Redesigning a minibinder against a bacterial AMP-binding protein

The target was a bacterial AMP-binding protein: MSDEERTQIMDVFNATAVRFPHDAGIHELFEEQTERSPDQTAVVFGNQSLTYRELNERSNSLARILQVQGVGPDKLVGLMVQRSVEMIVGLLAVLKAGGAYVPIDPEFPSSRIEYMMEDSKAAVLLTSRDLAEEHPCHANAIFLEDAALYQGESSNLQAIAGPDHLAYVIYTSGSTGNPKGVMLQHRSVLNFSLNQGCKSTLSNRGERPILEIT

The starting minibinder was: EETVAELFRNNPDALAGFIQAMLKNLTEQVEEAKEEMDEEEAEELEEGERFLMGQWEFFAEAIKENNQ

Predicted structure:
Amino acid sequence: MSDEERTQIMDVFNATAVRFPHDAGIHELFEEQTERSPDQTAVVFGNQSLTYRELNERSNSLARILQVQGVGPDKLVGLMVQRSVEMIVGLLAVLKAGGAYVPIDPEFPSSRIEYMMEDSKAAVLLTSRDLAEEHPCHANAIFLEDAALYQGESSNLQAIAGPDHLAYVIYTSGSTGNPKGVMLQHRSVLNFSLNQGCKSTLSNRGERPILEIT
Amino acid sequence: EETVAELFRNNPDALAGFIQAMLKNLTEQVEEAKEEMDEEEAEELEEGERFLMGQWEFFAEAIKENNQ
Repeated sequence: MSDEERTQIMDVFNATAVRFPHDAGIHELFEEQTERSPDQTAVVFGNQSLTYRELNERSNSLARILQVQGVGPDKLVGLMVQRSVEMIVGLLAVLKAGGAYVPIDPEFPSSRIEYMMEDSKAAVLLTSRDLAEEHPCHANAIFLEDAALYQGESSNLQAIAGPDHLAYVIYTSGSTGNPKGVMLQHRSVLNFSLNQGCKSTLSNRGERPILEIT
Repeated sequence: EETVAELFRNNPDALAGFIQAMLKNLTEQVEEAKEEMDEEEAEELEEGERFLMGQWEFFAEAIKENNQ
């Protein structure tokens, strides 16, 4: 590839995904993809599908409800749902609100789920009514199937979280005596490498060379 | 070393690629955290990691299929 071709590719890349290589979170990159392909189907599951626009608008509306509930930097949201379109909406909404989420496997015993919610001090539990009935806990539950969640303001939110902010918290029982949430950040390999002077490396072992970012 | 331009040229589905990079970074953060844990707590962390990765892989796979 010539130096001229390389420069041209970088110019196209910068014109279409300006924040991608530096400080963008996954929700911001999703917003940029939505701008490029708003009417393209983003996800299909069962008999349900959403375009990028529909998914983005639903997650924006829910994110604003979460902010009203106090979600933002350093605030946790429990997420207890089956894999579904609603799960994706919930994931994006928490990140768009600037919060971090605690993934909760609904197959855990109710006592473990209750413990995770109590210790995390999560402001909200995003779940479904069926799962909330199966696992009653003392939490401010929001039920993702409720259509009212998606009827409010649906424009993109101001970016609050960056690559160094919390995105996820994984709970362990604290077999050493004290329960802990392990805090995980947004960071990407590309953003991490550029900011720290590190080089990115791609895997060639049977995966797509470019889609497989080290 | 590979550049950002080379990644873009060979992978027009940048969002799915970024999710995979994010998941790789997540695995690195988990491996670092495990170094300060006993075996039982490390297994719990790995279980949580698999569950979280599965959620994002579900999303990334849906994106890849619908963009092709």

All structures and binding effects here are model predictions, so experiments might show something different.

1. The swaps F18L, N66V and Q68N left predicted binding about level with the starting design, which remained the parent. Binder Phe18 had rested against target Phe20, Ile26 and Leu29, whereas the smaller leucine met target Leu190 in a shifted pose. Binder Val66 gave up the asparagine's hydrogen bonds to target Gln40 and Ala42 but lay along target Thr41 through Val44. Binder position 68 had no stable contact in either form. New packing may have roughly offset what was lost.

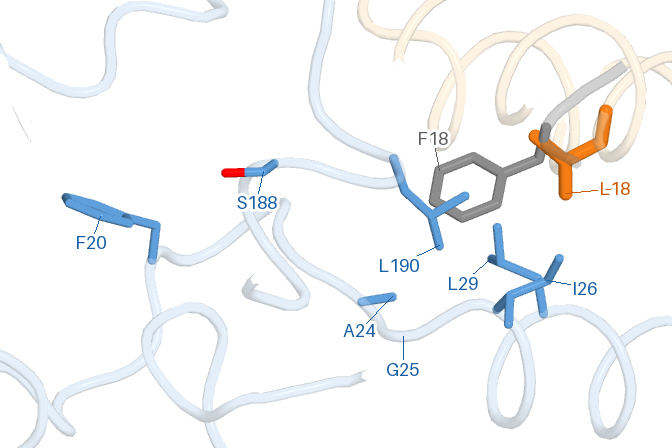
F18L near target Phe20, Ile26, Leu29 and Leu190, with the old side chain in gray, the new one in orange and target residues in blue. Here and below, any dashes link polar atoms that lie close in one sampled model; only those that persist from model to model count as bonds in the text.

2. Pairing E41R with I63E produced a large predicted loss, and both swaps were dropped. Binder Glu41 had hydrogen-bonded to target Thr172, while binder Ile63 only grazed target Ala42 and Tyr52. The variant could not be placed reliably on the target, leaving no new contacts to interpret. Either the charge reversal or the new carboxylate near a largely nonpolar surface could have been responsible.

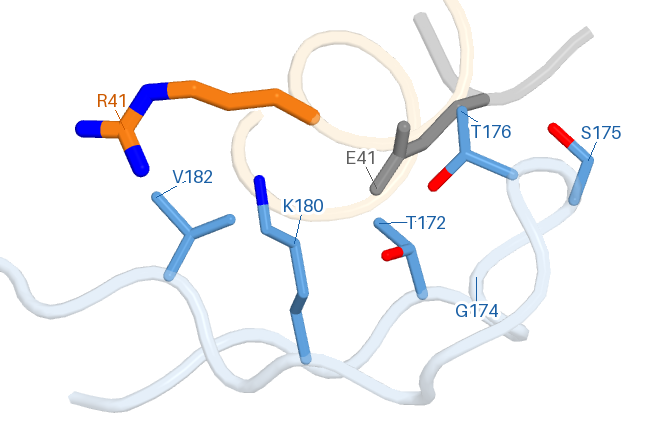
E41R overlaid on the parent's pose, near target Thr172, Ser175 and Lys180.

3. With G54Y and I63L, predicted binding was essentially unchanged, so the parent stayed. Binder Gly54 had scarcely reached target Arg83; the tyrosine leaned against it and added a hydrogen bond through its backbone. Binder Leu63 settled against target Tyr52 as the pose moved. These extra contacts brought no evident benefit, a reminder that touching more of the target need not improve a design.

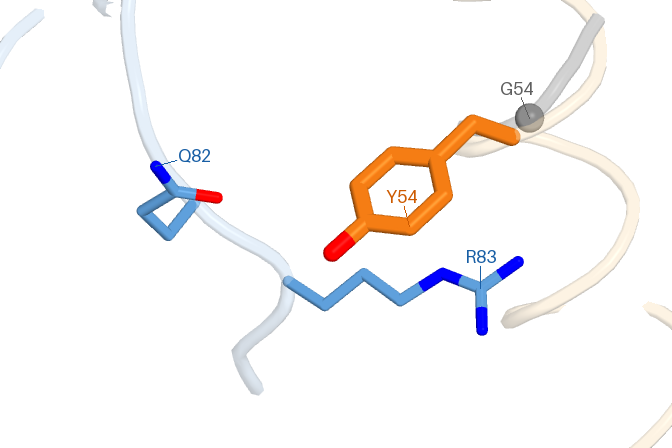
G54Y beside target Gln82 and Arg83.

4. This round combined F8L and L26I for a predicted gain, and the variant became the parent. Binder Phe8 had lacked a stable partner, but Leu8 reached target Gln33. At binder position 26, the branched isoleucine lay against the ring of target Tyr168, where the leucine had met target Leu184. The shifted pose also brought binder Gln29 against target Arg187 and gave binder Ala62 a backbone hydrogen bond with target Val44, although binder Glu47 lost its salt bridge to target Arg112. Better overall seating may explain the result, but neither swap can be credited alone.

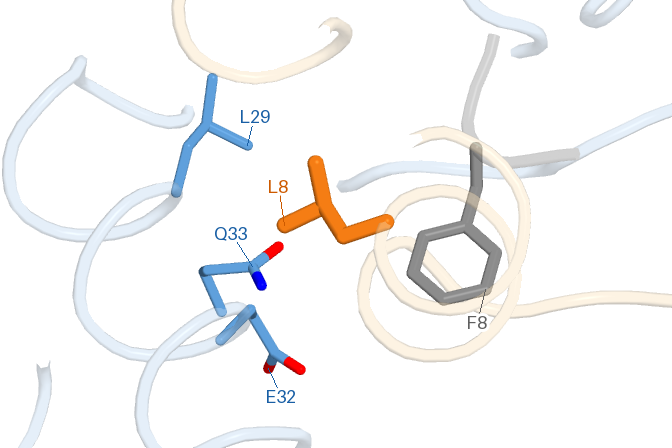
F8L near target Leu29, Glu32 and Gln33, with the old binder overlaid on the new pose.

5. V4A and M22E together made little predicted difference and were not kept. Shrinking binder Val4 to alanine preserved contact with target Leu29 and exchanged target Phe20 for Glu32. Binder Met22 had touched target Ile26, while the glutamate hydrogen-bonded to target Tyr168. A carboxylate is a natural partner for a tyrosine hydroxyl, but any benefit may have been cancelled by the loss of nonpolar packing.

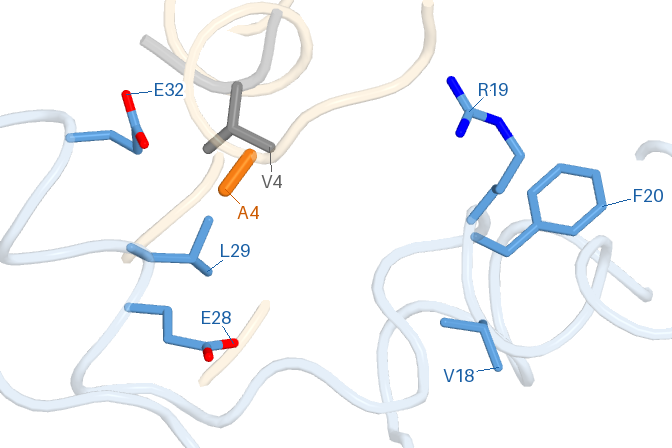
V4A among target Phe20, Leu29 and Glu32.

6. The combination of E32Q, W56I and F58W gave a predicted loss, leaving the parent in place. Neutralizing binder Glu32 removed its salt bridge to target Arg187. Binder Trp56 had contacted target Ile26, Leu91, Leu95, Tyr101 and Tyr168 and hydrogen-bonded to Tyr101; isoleucine kept only the Tyr168 contact. Binder Trp58 met the same target residues as the phenylalanine had. Underfilling the hydrophobic pocket around binder position 56 is a plausible cause, though the other swaps may have contributed.

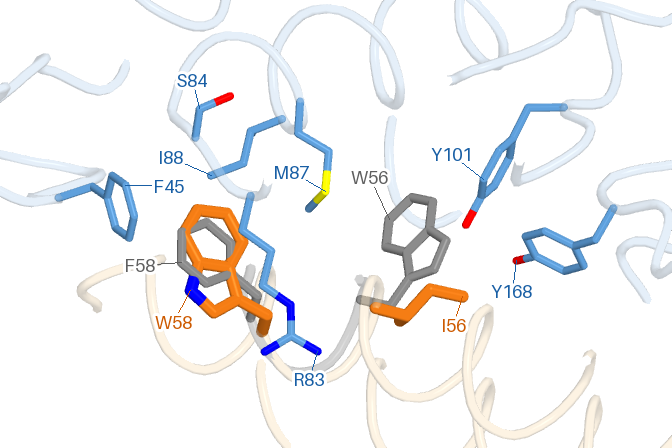
F58W and W56I with target Phe45, Met87, Ile88, Tyr101 and Tyr168.

7. M22E was tried again, now with A14G, and the result was a predicted gain that made this variant the parent. Binder Glu22 again traded the methionine's contact with target Ile26 for a hydrogen bond to target Tyr168. Binder Gly14, in a loop, just brushed target Gln33, where the alanine had made no lasting contact. The pose shifted, and binder Glu40 and Glu44 gained hydrogen bonds to target Ser175. Since M22E had made little difference alongside V4A, the added loop flexibility or the retention of binder Val4 may have mattered.

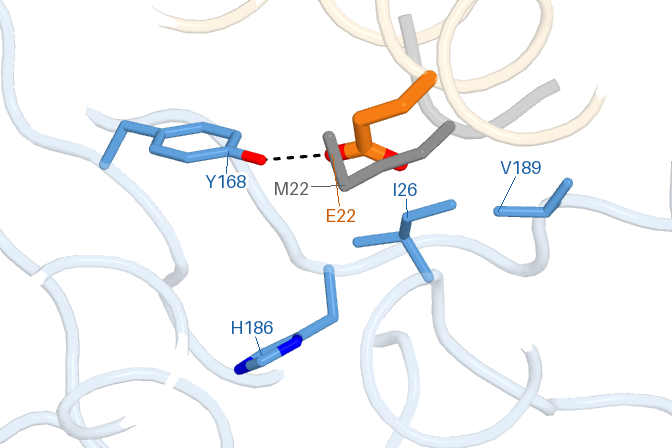
M22E near target Ile26, Tyr168, His186 and Val189.

8. Introducing E44D and E49A brought neither a predicted gain nor a loss, and the parent was retained. Binder Glu44 had hydrogen-bonded to the target loop at Gly174 and Ser175, and the shorter aspartate still bonded to that loop through Ser173 and Ser175. Binder position 49 only skimmed target Ile170 before and after. The loop seemed able to accommodate either acidic side chain with some adjustment of the pose.

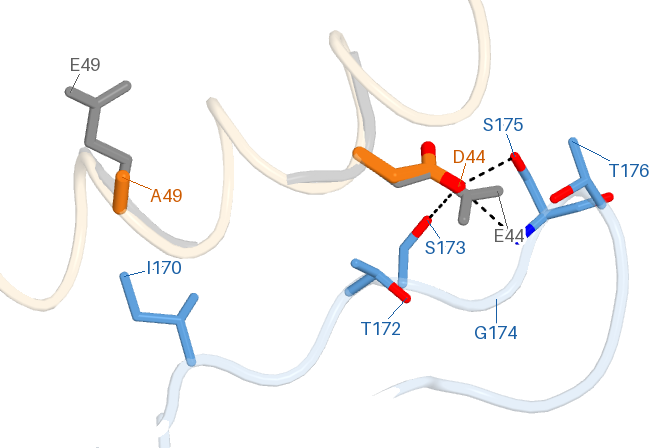
E44D and E49A beside target Ile170 and the stretch from Thr172 to Thr176.

9. After E32W and Q55Y, predicted binding stood about where it had, so neither swap carried forward. Binder Trp32 replaced the salt bridge to target Arg187 with packing against target Arg208. Binder Gln55 had touched target Met87 and hydrogen-bonded to target Tyr101. The tyrosine instead bonded to the backbone of target Leu79 and contacted Leu79, Met87, Tyr101 and Pro103 on the target. There appeared to be room for a ring, though its extra packing may only have compensated for lost polar interactions.

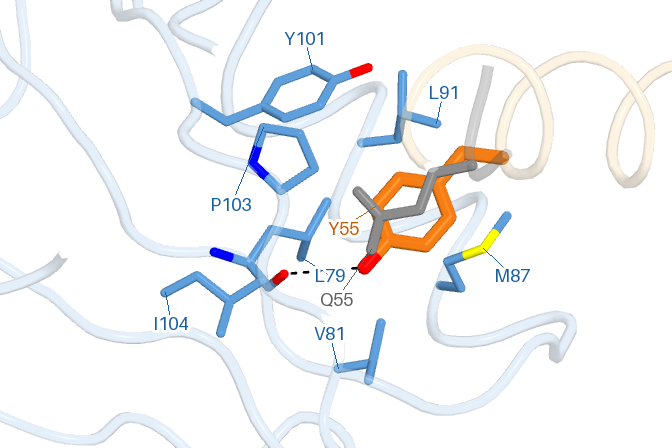
Q55Y among target Leu79, Met87, Tyr101 and Pro103.

10. L52V with F58W led to a predicted loss and was set aside. Binder Leu52 had contacted target Tyr101, Pro103, Tyr168 and Ile170, and the shorter valine no longer reached Tyr168. Binder Trp58 kept the phenylalanine's partners, but in the shifted pose binder Gln55 lost its hydrogen bond to target Tyr101 and binder Phe59 left target Leu91. Too little bulk at one position or too much at the other may have disturbed the helix's fit. F58W also featured in round 6, which made it suspect without isolating it.

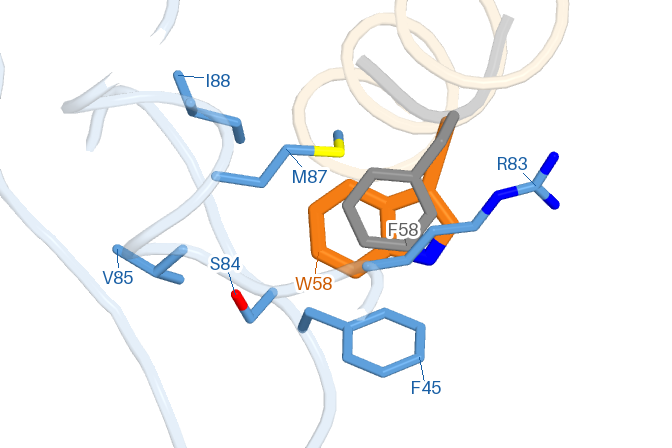
F58W against target Phe45, Arg83, Ser84, Met87 and Ile88.

11. For E22W and L45Y, the predicted loss was large, and the parent stood. Binder Trp22 still hydrogen-bonded to target Tyr168 and added contact with target His186. Binder Tyr45 kept the leucine's contact with target Val182 but exchanged target Ile170 for Thr172. Elsewhere, binder Gln29 stopped packing against target Gln185 and Arg187, and binder Glu32 lost its salt bridge. The bulky aromatics may have levered the binder out of position, although the contacts do not fully explain the size of the effect.

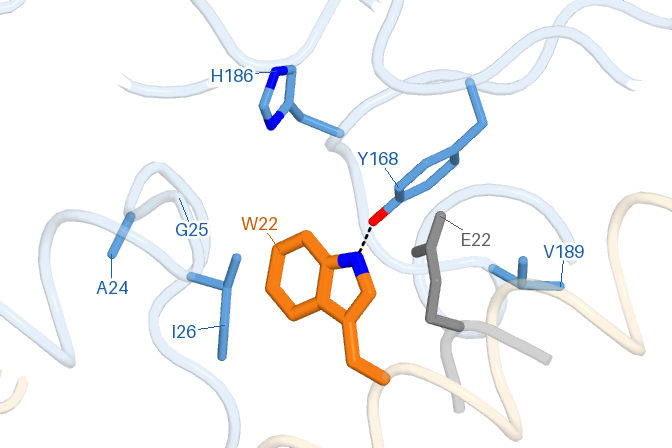
E22W near target Ile26, Tyr168 and His186.

12. This round's swaps, L8S and Q29K, resulted in a predicted loss and were discarded. Binder Leu8 no longer had a stable target contact in this parent, and serine made none. Binder Gln29 had fitted against target Leu184, Gln185 and Arg187, hydrogen-bonding to the Gln185 backbone. Lysine kept target Leu184 and bonded to target Ser188, while the salt bridge from binder Glu32 disappeared. Losing the amide's particular fit may have hurt, though serine could also have weakened the binder's first helix.

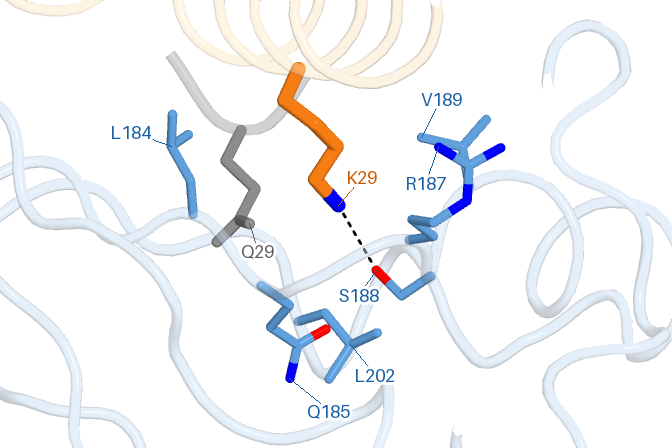
Q29K beside target Leu184, Gln185, Arg187 and Ser188.

13. L15V and Q29F came out as a predicted loss, so the parent was unchanged. Binder Val15 preserved the leucine's contact with target Phe30 and added target Gln33. Binder Phe29 found hydrophobic partners in target Val182, Leu184 and Phe192, but the hydrogen bond to target Gln185 was gone. As with lysine, binder Val30 left target Leu184 and binder Glu32 parted from target Arg187. These rounds suggest that glutamine helped organize this patch, although each replacement came with another swap.

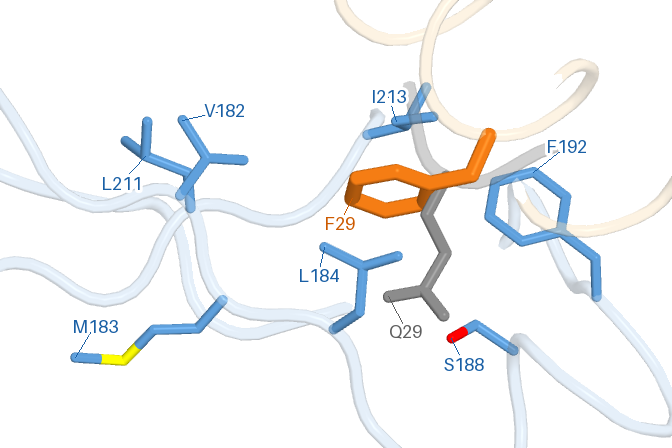
Q29F near target Val182, Leu184 and Phe192, with the old binder overlaid on the new pose.

14. Combining E1D, A5P and L45I had no appreciable predicted effect, and the variant was not adopted. Binder positions 1 and 5 lacked stable target contacts before and after. Binder Ile45 kept the leucine's contacts with target Ile170 and Val182 and added target Tyr171 and Thr172. An aliphatic side chain of the same size apparently suited this nonpolar surface about equally well.

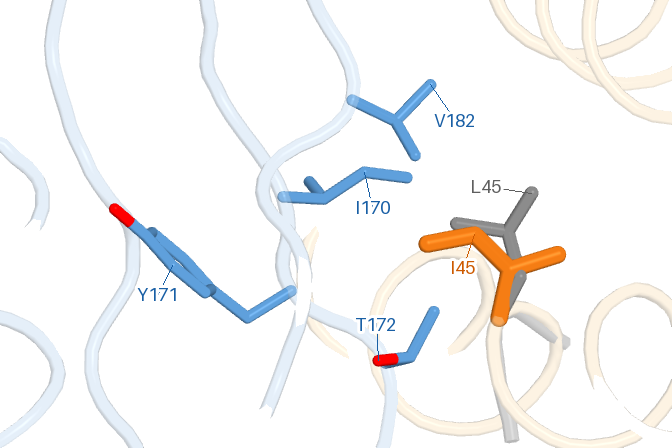
L45I with target Ile170, Tyr171, Thr172 and Val182.

15. With E1K and E32W, predicted binding held steady, and so did the parent. Reversing the charge at binder position 1 created no lasting contact. Binder Trp32 gave up the salt bridge to target Arg187 and lay against target Ser188. Taken with round 9, this suggested that the bridge was replaceable, and that its disappearance alone probably did not account for the earlier predicted losses.

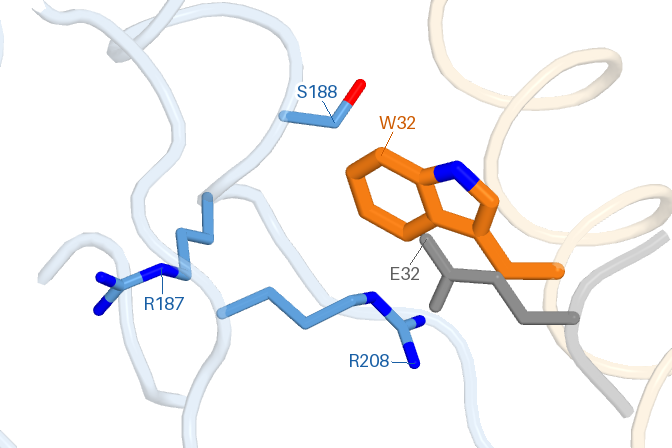
E32W near target Arg187, Ser188 and Arg208.

16. E32A, L52Q and F59P together caused a large predicted loss, and none was kept. In the parent, binder Glu32 paired with target Arg187, binder Leu52 sat among target Tyr101, Pro103, Tyr168 and Ile170, and binder Phe59 covered target Val43, Ile88, Leu91 and Leu92. No trustworthy pose emerged for the variant. Glutamine would put a polar group in a hydrophobic site, while proline would remove an aromatic anchor and could kink the main binding helix, so either might explain the result.

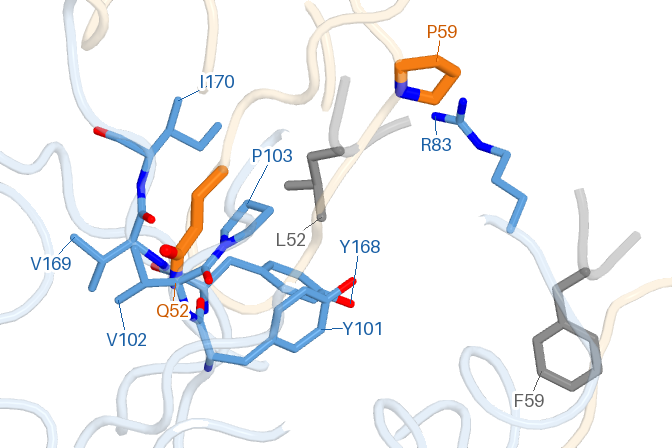
F59P and L52Q overlaid on the parent's pose, with target Tyr101, Pro103, Tyr168 and Ile170.

17. The swaps D13N, I63V and N66A yielded a predicted gain and were carried forward. Binder Asn13 only grazed target Gln33, and binder Val63 only grazed target Ala42 and Val43, much like their predecessors. Binder Asn66 had no stable contact in this parent, whereas alanine nestled against target Thr41, Ala42 and Val43. As the pose shifted, binder Glu65 reached target Val44 and binder Phe18 reached target Leu92, while binder Glu41 lost a salt bridge to target Lys180. A small nonpolar residue may have let the helix end sit closer, though N66A was not tested alone. Valine there had brought no net benefit in round 1, but it came with different swaps and displaced an asparagine that still made hydrogen bonds.

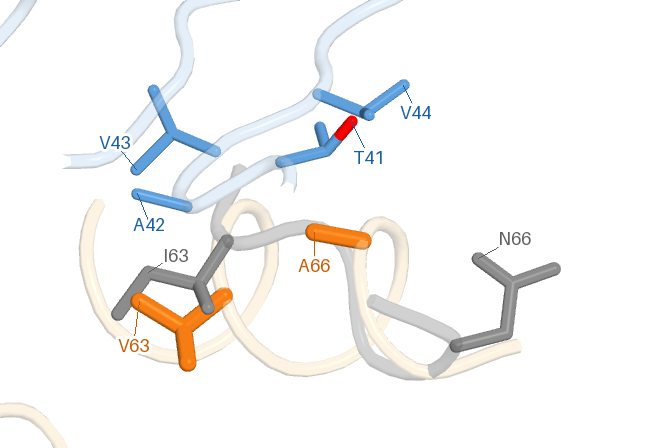
N66A and I63V along target Thr41 to Val44, with the old binder overlaid on the new pose.

The best design came from round 17 and carried F8L, D13N, A14G, M22E, L26I, I63V and N66A, which together gave a large predicted gain over the start and a confidently modelled interface.

Its sequence was: EETVAELLRNNPNGLAGFIQAELKNITEQVEEAKEEMDEEEAEELEEGERFLMGQWEFFAEAVKEANQ

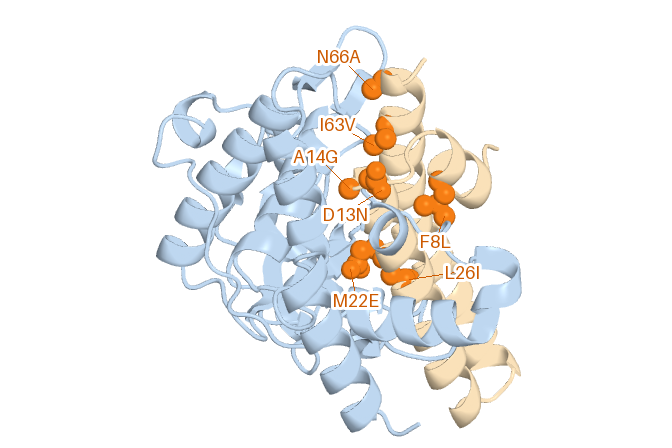
The whole final complex, with the target in pale blue, the binder in pale orange and side chains that differ from the start as orange spheres.

Against this target, the predictions favor an unbroken third binder helix with a well-fitted hydrophobic face. Binder Phe51 and Leu52 covered the area around target Pro103, and binder Trp56 met target Leu91, Leu95 and Tyr168 while hydrogen-bonding to target Tyr101. Binder Phe58 and Phe59 shared the patch around target Ile88. Leucine or isoleucine suited binder position 45, glutamine or tyrosine was tolerated at 55, and alanine fitted at 66.

Around that core, the predictions favor Glu22 and Ile26 on the binder facing target Tyr168, binder Gln29 bonding to the backbone of target Gln185, and an acidic side chain at binder position 44 for the target's Ser175 loop. The binder's N-terminus and position 32 appeared more forgiving. Because swaps always came in groups, the cautions are inferences: on the binder, avoid shrinking Leu52 or Trp56, enlarging Phe58, replacing Gln29, or putting proline or polar residues in place of the hydrophobic anchors. The predictions also weigh against bulky aromatics at both binder positions 22 and 45, and against E41R combined with I63E.